A single tryptophan sits among the leucines and arginines that line a largely helical site on ENY2, a transcription and mRNA export factor, here from a tapeworm of the family Hymenolepididae. The binder is a helical miniprotein of 68 residues. All structures and outcomes described here come from computation, not experiment.

Target sequence: MSTASQDCARVRKYLHEQLIATGERDRLKELLRTRLLECGWREDLKTHCNELITKRGLTYVTVNDLVTELTPIARKNIPDFVKKELVDAIRNFLPKDACGNGDDNN

Starting binder sequence: MSEMDRLVEKAKTNPKAFELLIKFLSWRKKDHVFNEILGESYDAEKKREMIADFLEKYGDELKEVLNQ

Predicted starting complex, target first:
Amino acid sequence: MSTASQDCARVRKYLHEQLIATGERDRLKELLRTRLLECGWREDLKTHCNELITKRGLTYVTVNDLVTELTPIARKNIPDFVKKELVDAIRNFLPKDACGNGDDNN
Amino acid sequence: MSEMDRLVEKAKTNPKAFELLIKFLSWRKKDHVFNEILGESYDAEKKREMIADFLEKYGDELKEVLNQ
């Protein structure tokens, strides 16, 4: 969908600017944080992070080291319903036939 | 050693530091996922903004924990 990809990029930029201008971006980020907490993602993160820190207790560990090692676990654990909720909220700022959700090749 | 790297060292033995570290990692993850949903890369500029936002909200707590 390379032609639609360029049109989607323009729509995404407009969407981003509107989300920021209206304050919705901040609201959606906070909603995401709350949903991640409610679904147990933070507790799962705590378990894995504790394992990594304990394993490396004799070795200097940076934040970047933790992020790199935790990324596969964190990516796997995001429930689809959380992503769907955010996508649905974002669609309120898009016409039905816009980028990613419309099949029109404008 | 950056303040966030100092936090990791403190988190090995200090429960408050560990909880703050988890808050940071959770904060970063939500920001990454939000950018992913918008179809945007999570580049260095976005990460810098994320850190600045985190420090605006939790900077006092971070200073307190690092001084324990």
């Amino acid at each position: 969908m390379s032609t639609a990809s360029q049109d989607c990029a323009r729509v995404r930029k407009y969407l981003h600017e509107q989300l920021i201008a209206t304050g919705e971006r901040d609201r959606l980020k906070e909603l995401l944080r709350t949903r991640l907490l409610e679904c147990g993602w933070r507790e799962d993160l705590k378990t894995h992070c504790n394992e990594l820190i304990t394993k490396r207790g004799l070795t200097y560990v940076t934040v970047n080291d933790l992020v790199t090692e935790l990324t596969p676990i964190a990516r796997k654990n995001i429930p689809d319903f959380v992503k769907k909720e955010l996508v649905d909220a974002i669609r309120n700022f898009l016409p039905k036939d816009a980028c990613g959700n419309g099949d029109d090749n404008n | 050693m950056s303040e966030m790297d100092r936090l990791v060292e403190k988190a090995k033995t200090n429960p408050k530091a560990f909880e703050l570290l988890i808050k940071f990692l959770s904060w970063r993850k939500k920001d990454h996922v939000f950018n992913e949903i918008l179809g945007e890369s999570y580049d260095a500029e976005k990460k810098r903004e994320m850190i600045a936002d985190f420090l605006e909200k939790y900077g006092d707590e971070l200073k307190e924990v690092l001084n324990q």

The binder's first helix meets the target around Y60 to V63, while its second runs past target C49 and W41 toward I90. Each candidate is made by editing the binder of the current lead, initially the starting design, and is compared with that lead.

The first candidate combines I22L and L25N in the second helix. Binder I22 rests against target R42, L45, K46 and C49, and binder L25 against L45. The predicted effect on binding is strongly negative. No reliable bound arrangement emerges. Placing a polar amide on a hydrophobic patch is a plausible cause, but the two edits cannot be separated.

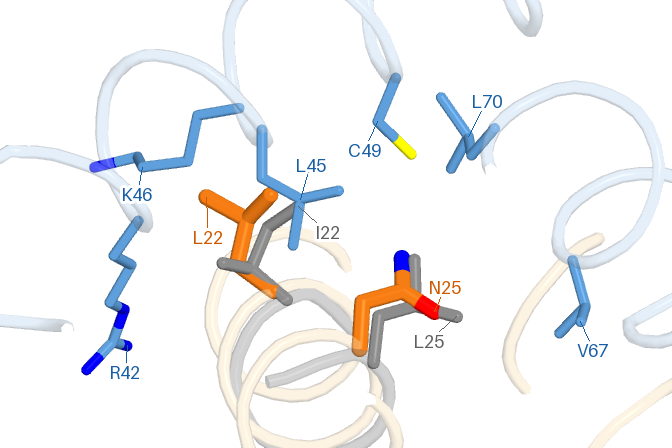
I22L and L25N are overlaid on the earlier pose near target L45 and C49, with old side chains gray, new ones orange and target residues blue. Dashes in these pictures mark polar contacts in a single prediction; the text goes by what most predictions agree on, which may be fewer bonds.

L38M alters a leucine near the end of the second helix that touches target H16, L19 and I90. Should the binder carry this edit, its affinity is expected to fall. Methionine keeps L19 and I90 but loses H16, suggesting that compact, branched leucine fits better than a flexible chain.

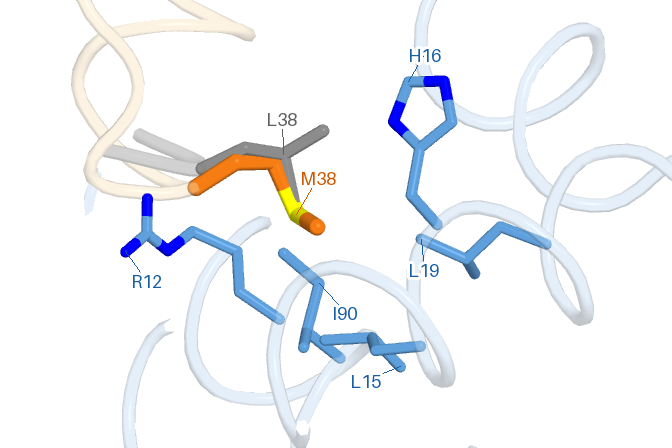
L38M is shown with target H16, L19 and I90.

K12M replaces a first-helix lysine that lies against target I53 and hydrogen-bonds to the backbone of T59. The variant should bind much less tightly than the current lead, by prediction, and its placement is uncertain. Methionine has similar reach but no amino group, so it probably cannot secure this target loop.

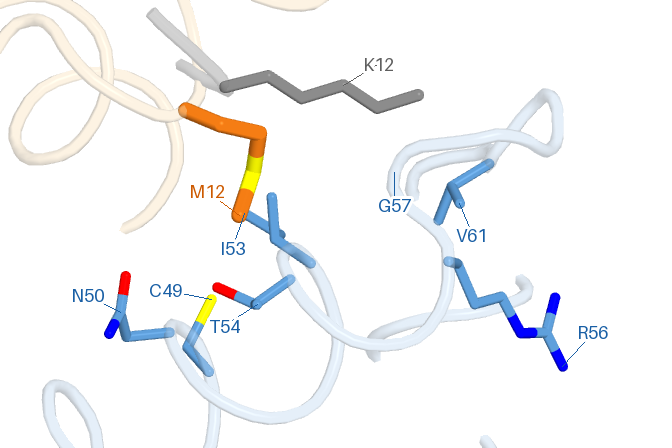
K12M is overlaid on the earlier pose near target I53, G57 and V61.

L25Y puts an aromatic ring in place of the leucine touching target L45. Per the model, it probably impairs recognition severely. The binder finds no convincing position, perhaps because tyrosine is too bulky and too polar at its tip for this spot.

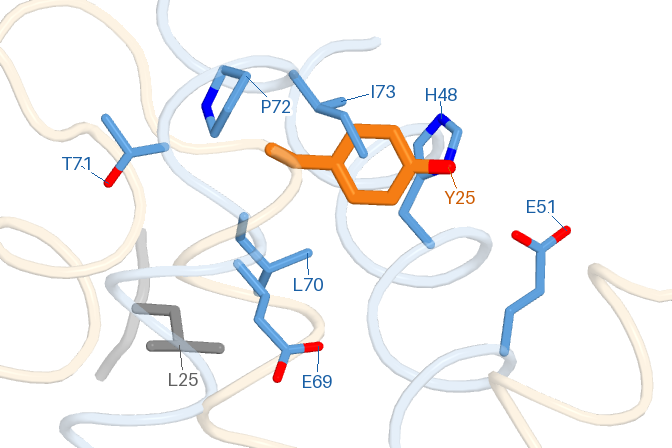
L25Y is overlaid on the earlier pose near target H48, L70 and I73.

The next candidate joins M4L, D5E and R28D. Binder M4 touches target V63, D5 touches T62 and hydrogen-bonds to the V63 backbone, and R28 lies on V67. The computed effect is strongly negative, with no dependable model of the complex. Glutamate may overreach the backbone bond, or aspartate may be too short to cover V67.

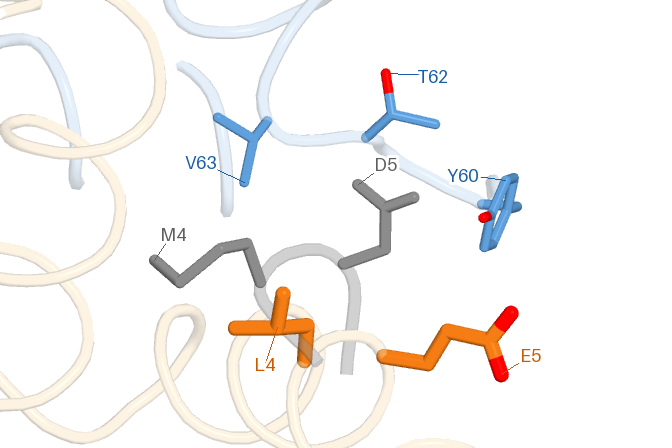
M4L and D5E are overlaid on the earlier pose near target Y60, T62 and V63.

S26W and K30R both fall midway along the second helix. Binder S26 only grazes target W41, R42 and L45, while K30 touches target K29, L32 and R33. With these edits, affinity is predicted to rise, and the pair is carried forward. Tryptophan spreads across target R33, L36, L37, W41 and R42 and hydrogen-bonds to the R33 backbone. Arginine keeps the lysine's partners but brings positive charge close to R33. Filling unused space with the indole is the likelier benefit, though neither edit is tested alone.

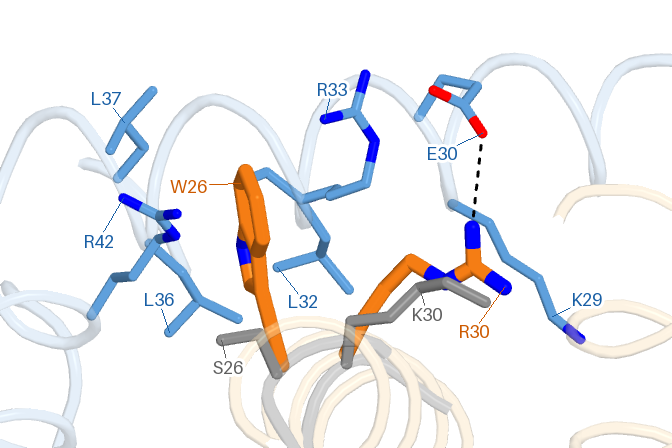
S26W and K30R are shown with target L32, R33, L36, L37 and R42.

Another candidate carries M4L, R30E and D31Y. Binder M4 now just brushes target V63, R30 sits by R33, and D31 forms a salt bridge with target K29. The model indicates that this variant should bind less tightly than the current lead. L4 settles on V63, E30 pairs with R33, and Y31 hydrogen-bonds to target R25. However, the K29 salt bridge and the backbone bond from binder W26 disappear, and these losses may outweigh the gains.

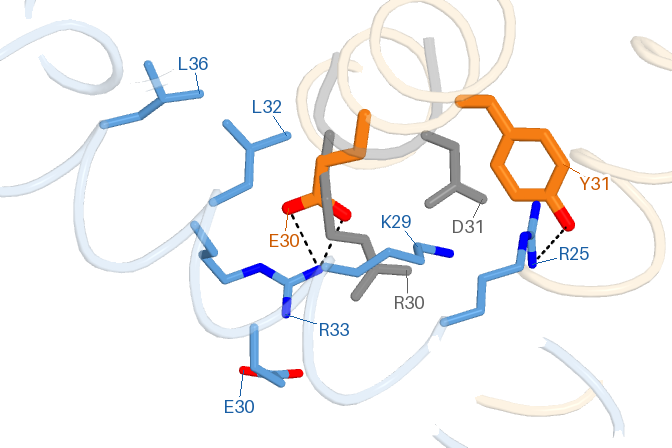
R30E and D31Y are shown with target R25, K29 and R33.

F24Y, H32E and V33A arrive together in the second helix. Binder F24 touches target V63, H32 has no stable partner, and V33 touches target L32 and I78. Per the model, they probably enhance recognition greatly, and all three enter the current lead. Their own contacts explain little: Y24 stays on V63, E32 skims V67 and T71, and A33 skims the valine's former partners. Binder L25, however, shifts from L45 to C49, L66 and L70, so the helix may be seated better, even though W26 loses its backbone bond.

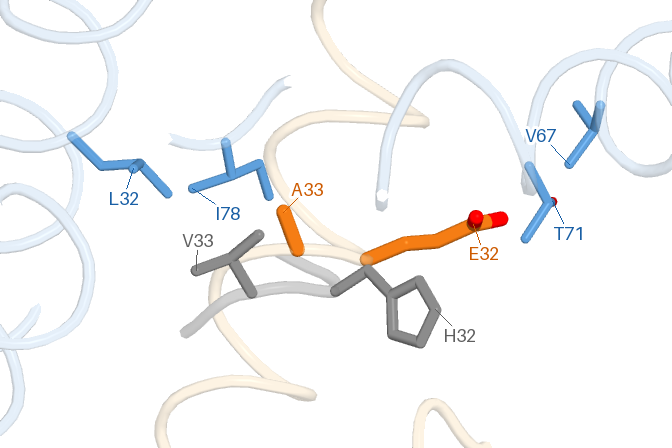
H32E and V33A are shown with target L32, V67, T71 and I78.

D5G removes the aspartate side chain that meets target T62 and the V63 backbone. Its predicted effect on binding is strongly negative. Glycine makes no lasting contact, and binder M1, V8 and K12 each lose an interaction. The aspartate seems to position the whole first helix, which glycine may also destabilize.

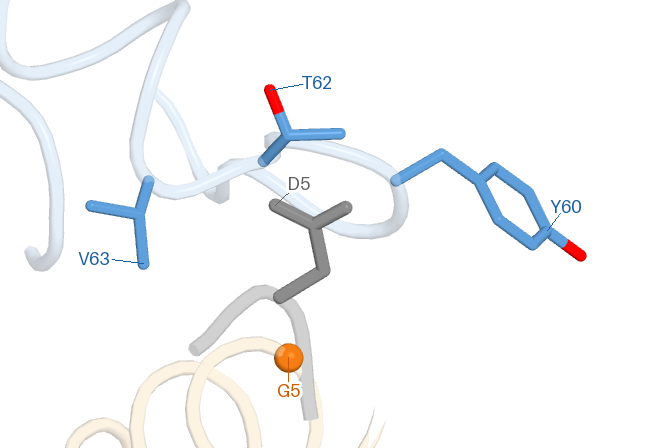
D5G is shown with target Y60, T62 and V63.

M4A shortens the methionine on target V63, while E32R reverses the charge of a residue lightly touching V67 and T71. Should the binder carry both, its affinity is expected to fall sharply. No trustworthy complex is obtained. Lost cover over V63 or repulsion from this arginine-rich target could be responsible.

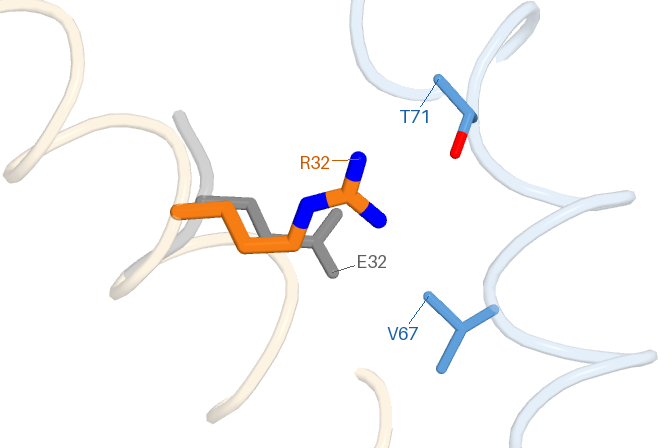
E32R is overlaid on the earlier pose near target V67 and T71.

L21Y enlarges the second-helix leucine that rests on target L66. By prediction, this variant should bind far less tightly than the current lead. Tyrosine still touches L66, but binder M1, D5 and V8 lose contacts with target Y60, T62 and V61, respectively. The ring may pry the first helix away from the target.

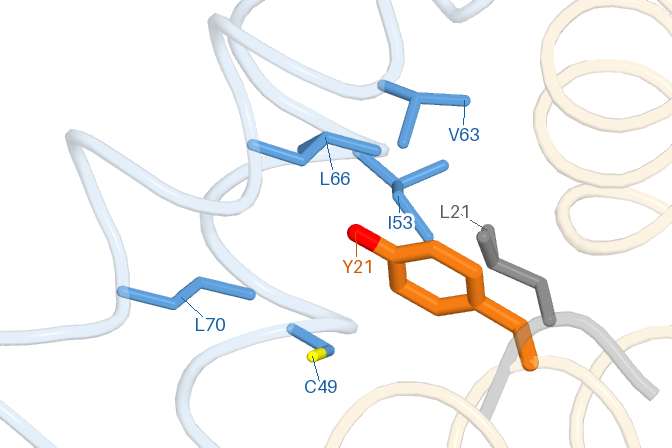
L21Y is shown with target C49, I53, V63 and L66.

L25V, R28S and K29I alter the middle of the interface. Binder L25 touches target C49, L66 and L70, and R28 touches V67. Binder K29 lies along W41, L45, V67 and L70, hydrogen-bonding to T71 and the V67 backbone. Per the model, these edits probably impair recognition severely. Valine reaches only L45, serine hardly meets V67, and isoleucine touches W41, L70, T71 and A74. Shortening three side chains may leave the center poorly filled, but no single edit can be blamed.

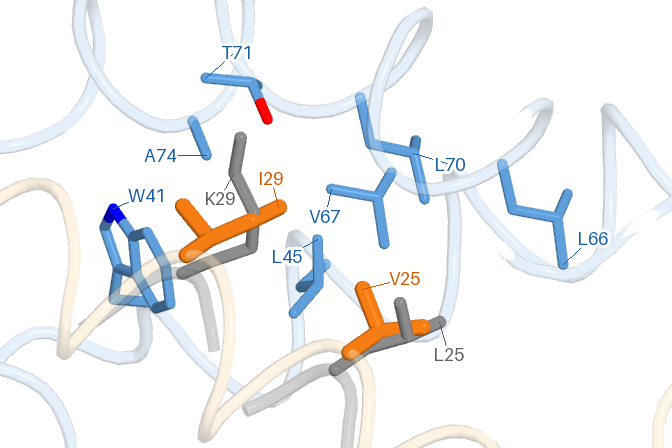
L25V and K29I are shown with target W41, L45, L66 and L70.

R28Q changes the arginine on target V67, and E40D shortens a loop glutamate that grazes target R25. The computed effect is strongly negative. Glutamine retains V67 and aspartate gains a hydrogen bond to target H16, so the contacts do not account for the decline.

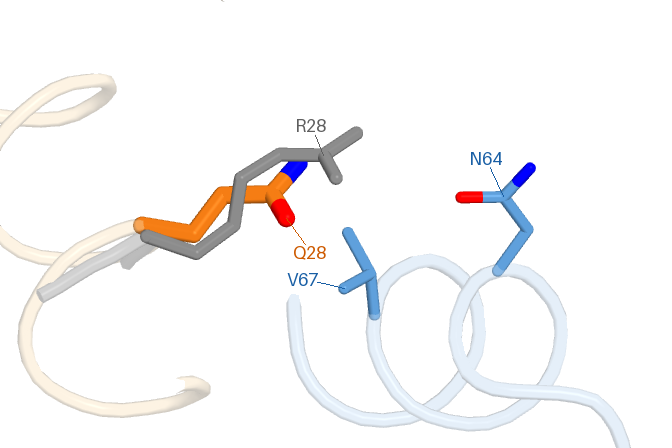
R28Q is shown with target N64 and V67.

D5T and K12L replace two polar residues of the first helix. Binder D5 hydrogen-bonds to the target backbone at V63, and K12 does so at G57 and T59 while touching I53. With both edits, predicted affinity drops steeply. Threonine finds no steady partner, and leucine merely rests against G57 and L58. As the single edits at these positions also suggest, the backbone bonds appear hard to replace.

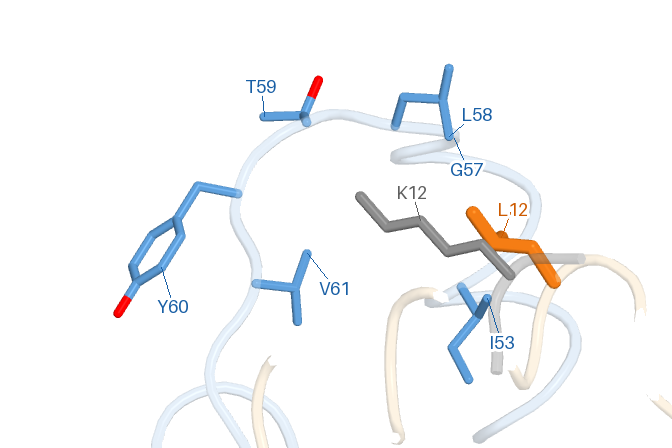
K12L is shown with target I53, G57, L58 and T59.

W26S and R30E revisit the patch around target R33. Binder W26 covers R33, L36, L37, W41 and R42, and R30 touches R33. The variant is expected to bind about as well as the current lead, which is retained. Serine keeps only R42, but glutamate forms salt bridges with both R33 and R42, and binder W27 now touches R33. Charge pairing may compensate for the lost aromatic surface.

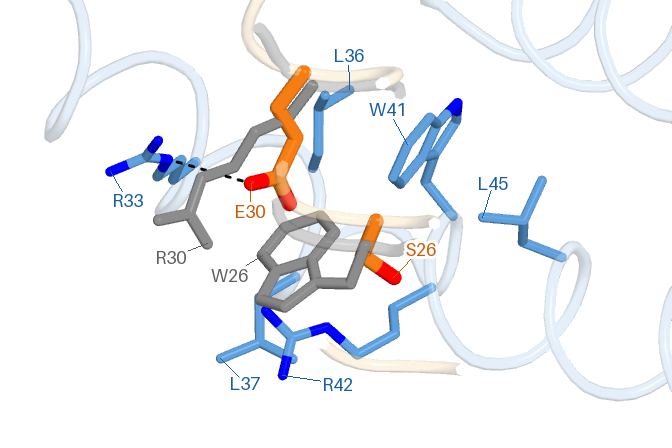
W26S and R30E are shown with target R33, L37, W41 and R42.

K29L exchanges the binder lysine that threads past target W41, L45, V67 and L70 and hydrogen-bonds to T71 and the V67 backbone. Per the model, it probably enhances recognition, and it is carried forward. Leucine touches L45, L70 and T71 without either hydrogen bond. In these mostly nonpolar surroundings, avoiding a buried charge may be worth more than the bonds. Isoleucine here came with two other edits, so that result need not conflict.

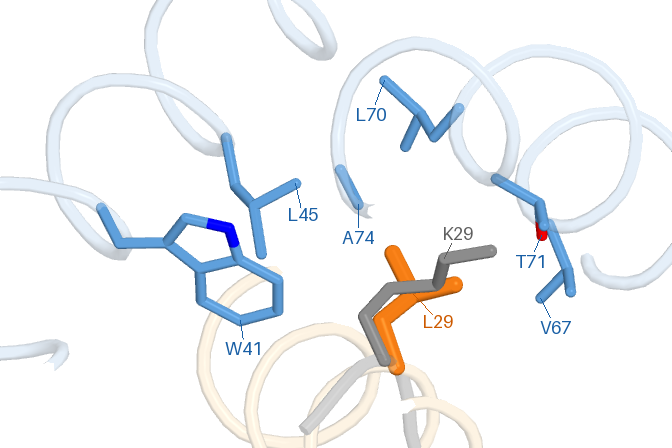
K29L is shown with target W41, L45, L70 and T71.

This candidate is the best overall. It carries F24Y, S26W, K29L, K30R, H32E and V33A, has a confidently modelled interface, and is predicted to bind far better than the starting design.

Final binder sequence: MSEMDRLVEKAKTNPKAFELLIKYLWWRLRDEAFNEILGESYDAEKKREMIADFLEKYGDELKEVLNQ

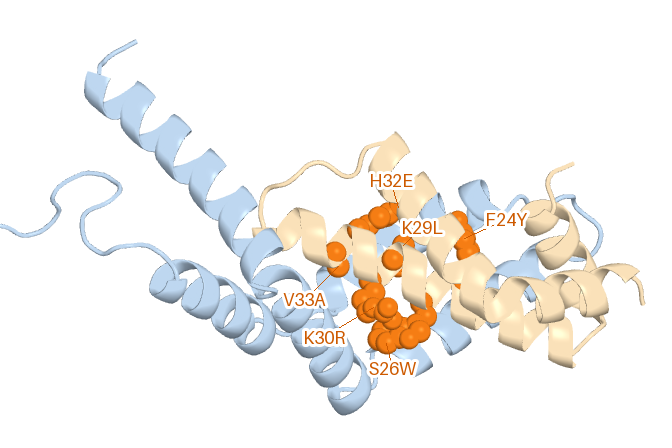
The final complex shows the target in pale blue, the binder in pale orange and the side chains that differ from the start as orange spheres.

The predictions favor a binder with polar anchors beside a closely fitted hydrophobic center. Binder D5 and K12 supply the anchors, bonding to the target backbone at G57, T59 and V63. Leucines at binder positions 21, 25 and 29 suit the surface formed by target L45, C49, L66 and L70, and leucine at 38 is preferred to methionine near I90. The patch around target R33, W41 and R42 accepts either tryptophan at binder position 26 with arginine at 30, or serine with glutamate. Binder Y24, E32 and A33 are favored as a set, while M4, R28 and D31 are worth retaining on the weaker evidence of combined edits. The predictions argue against removing the anchors, crowding positions 21 or 25 with tyrosine, and assuming that a new hydrogen bond or salt bridge is enough to improve a design.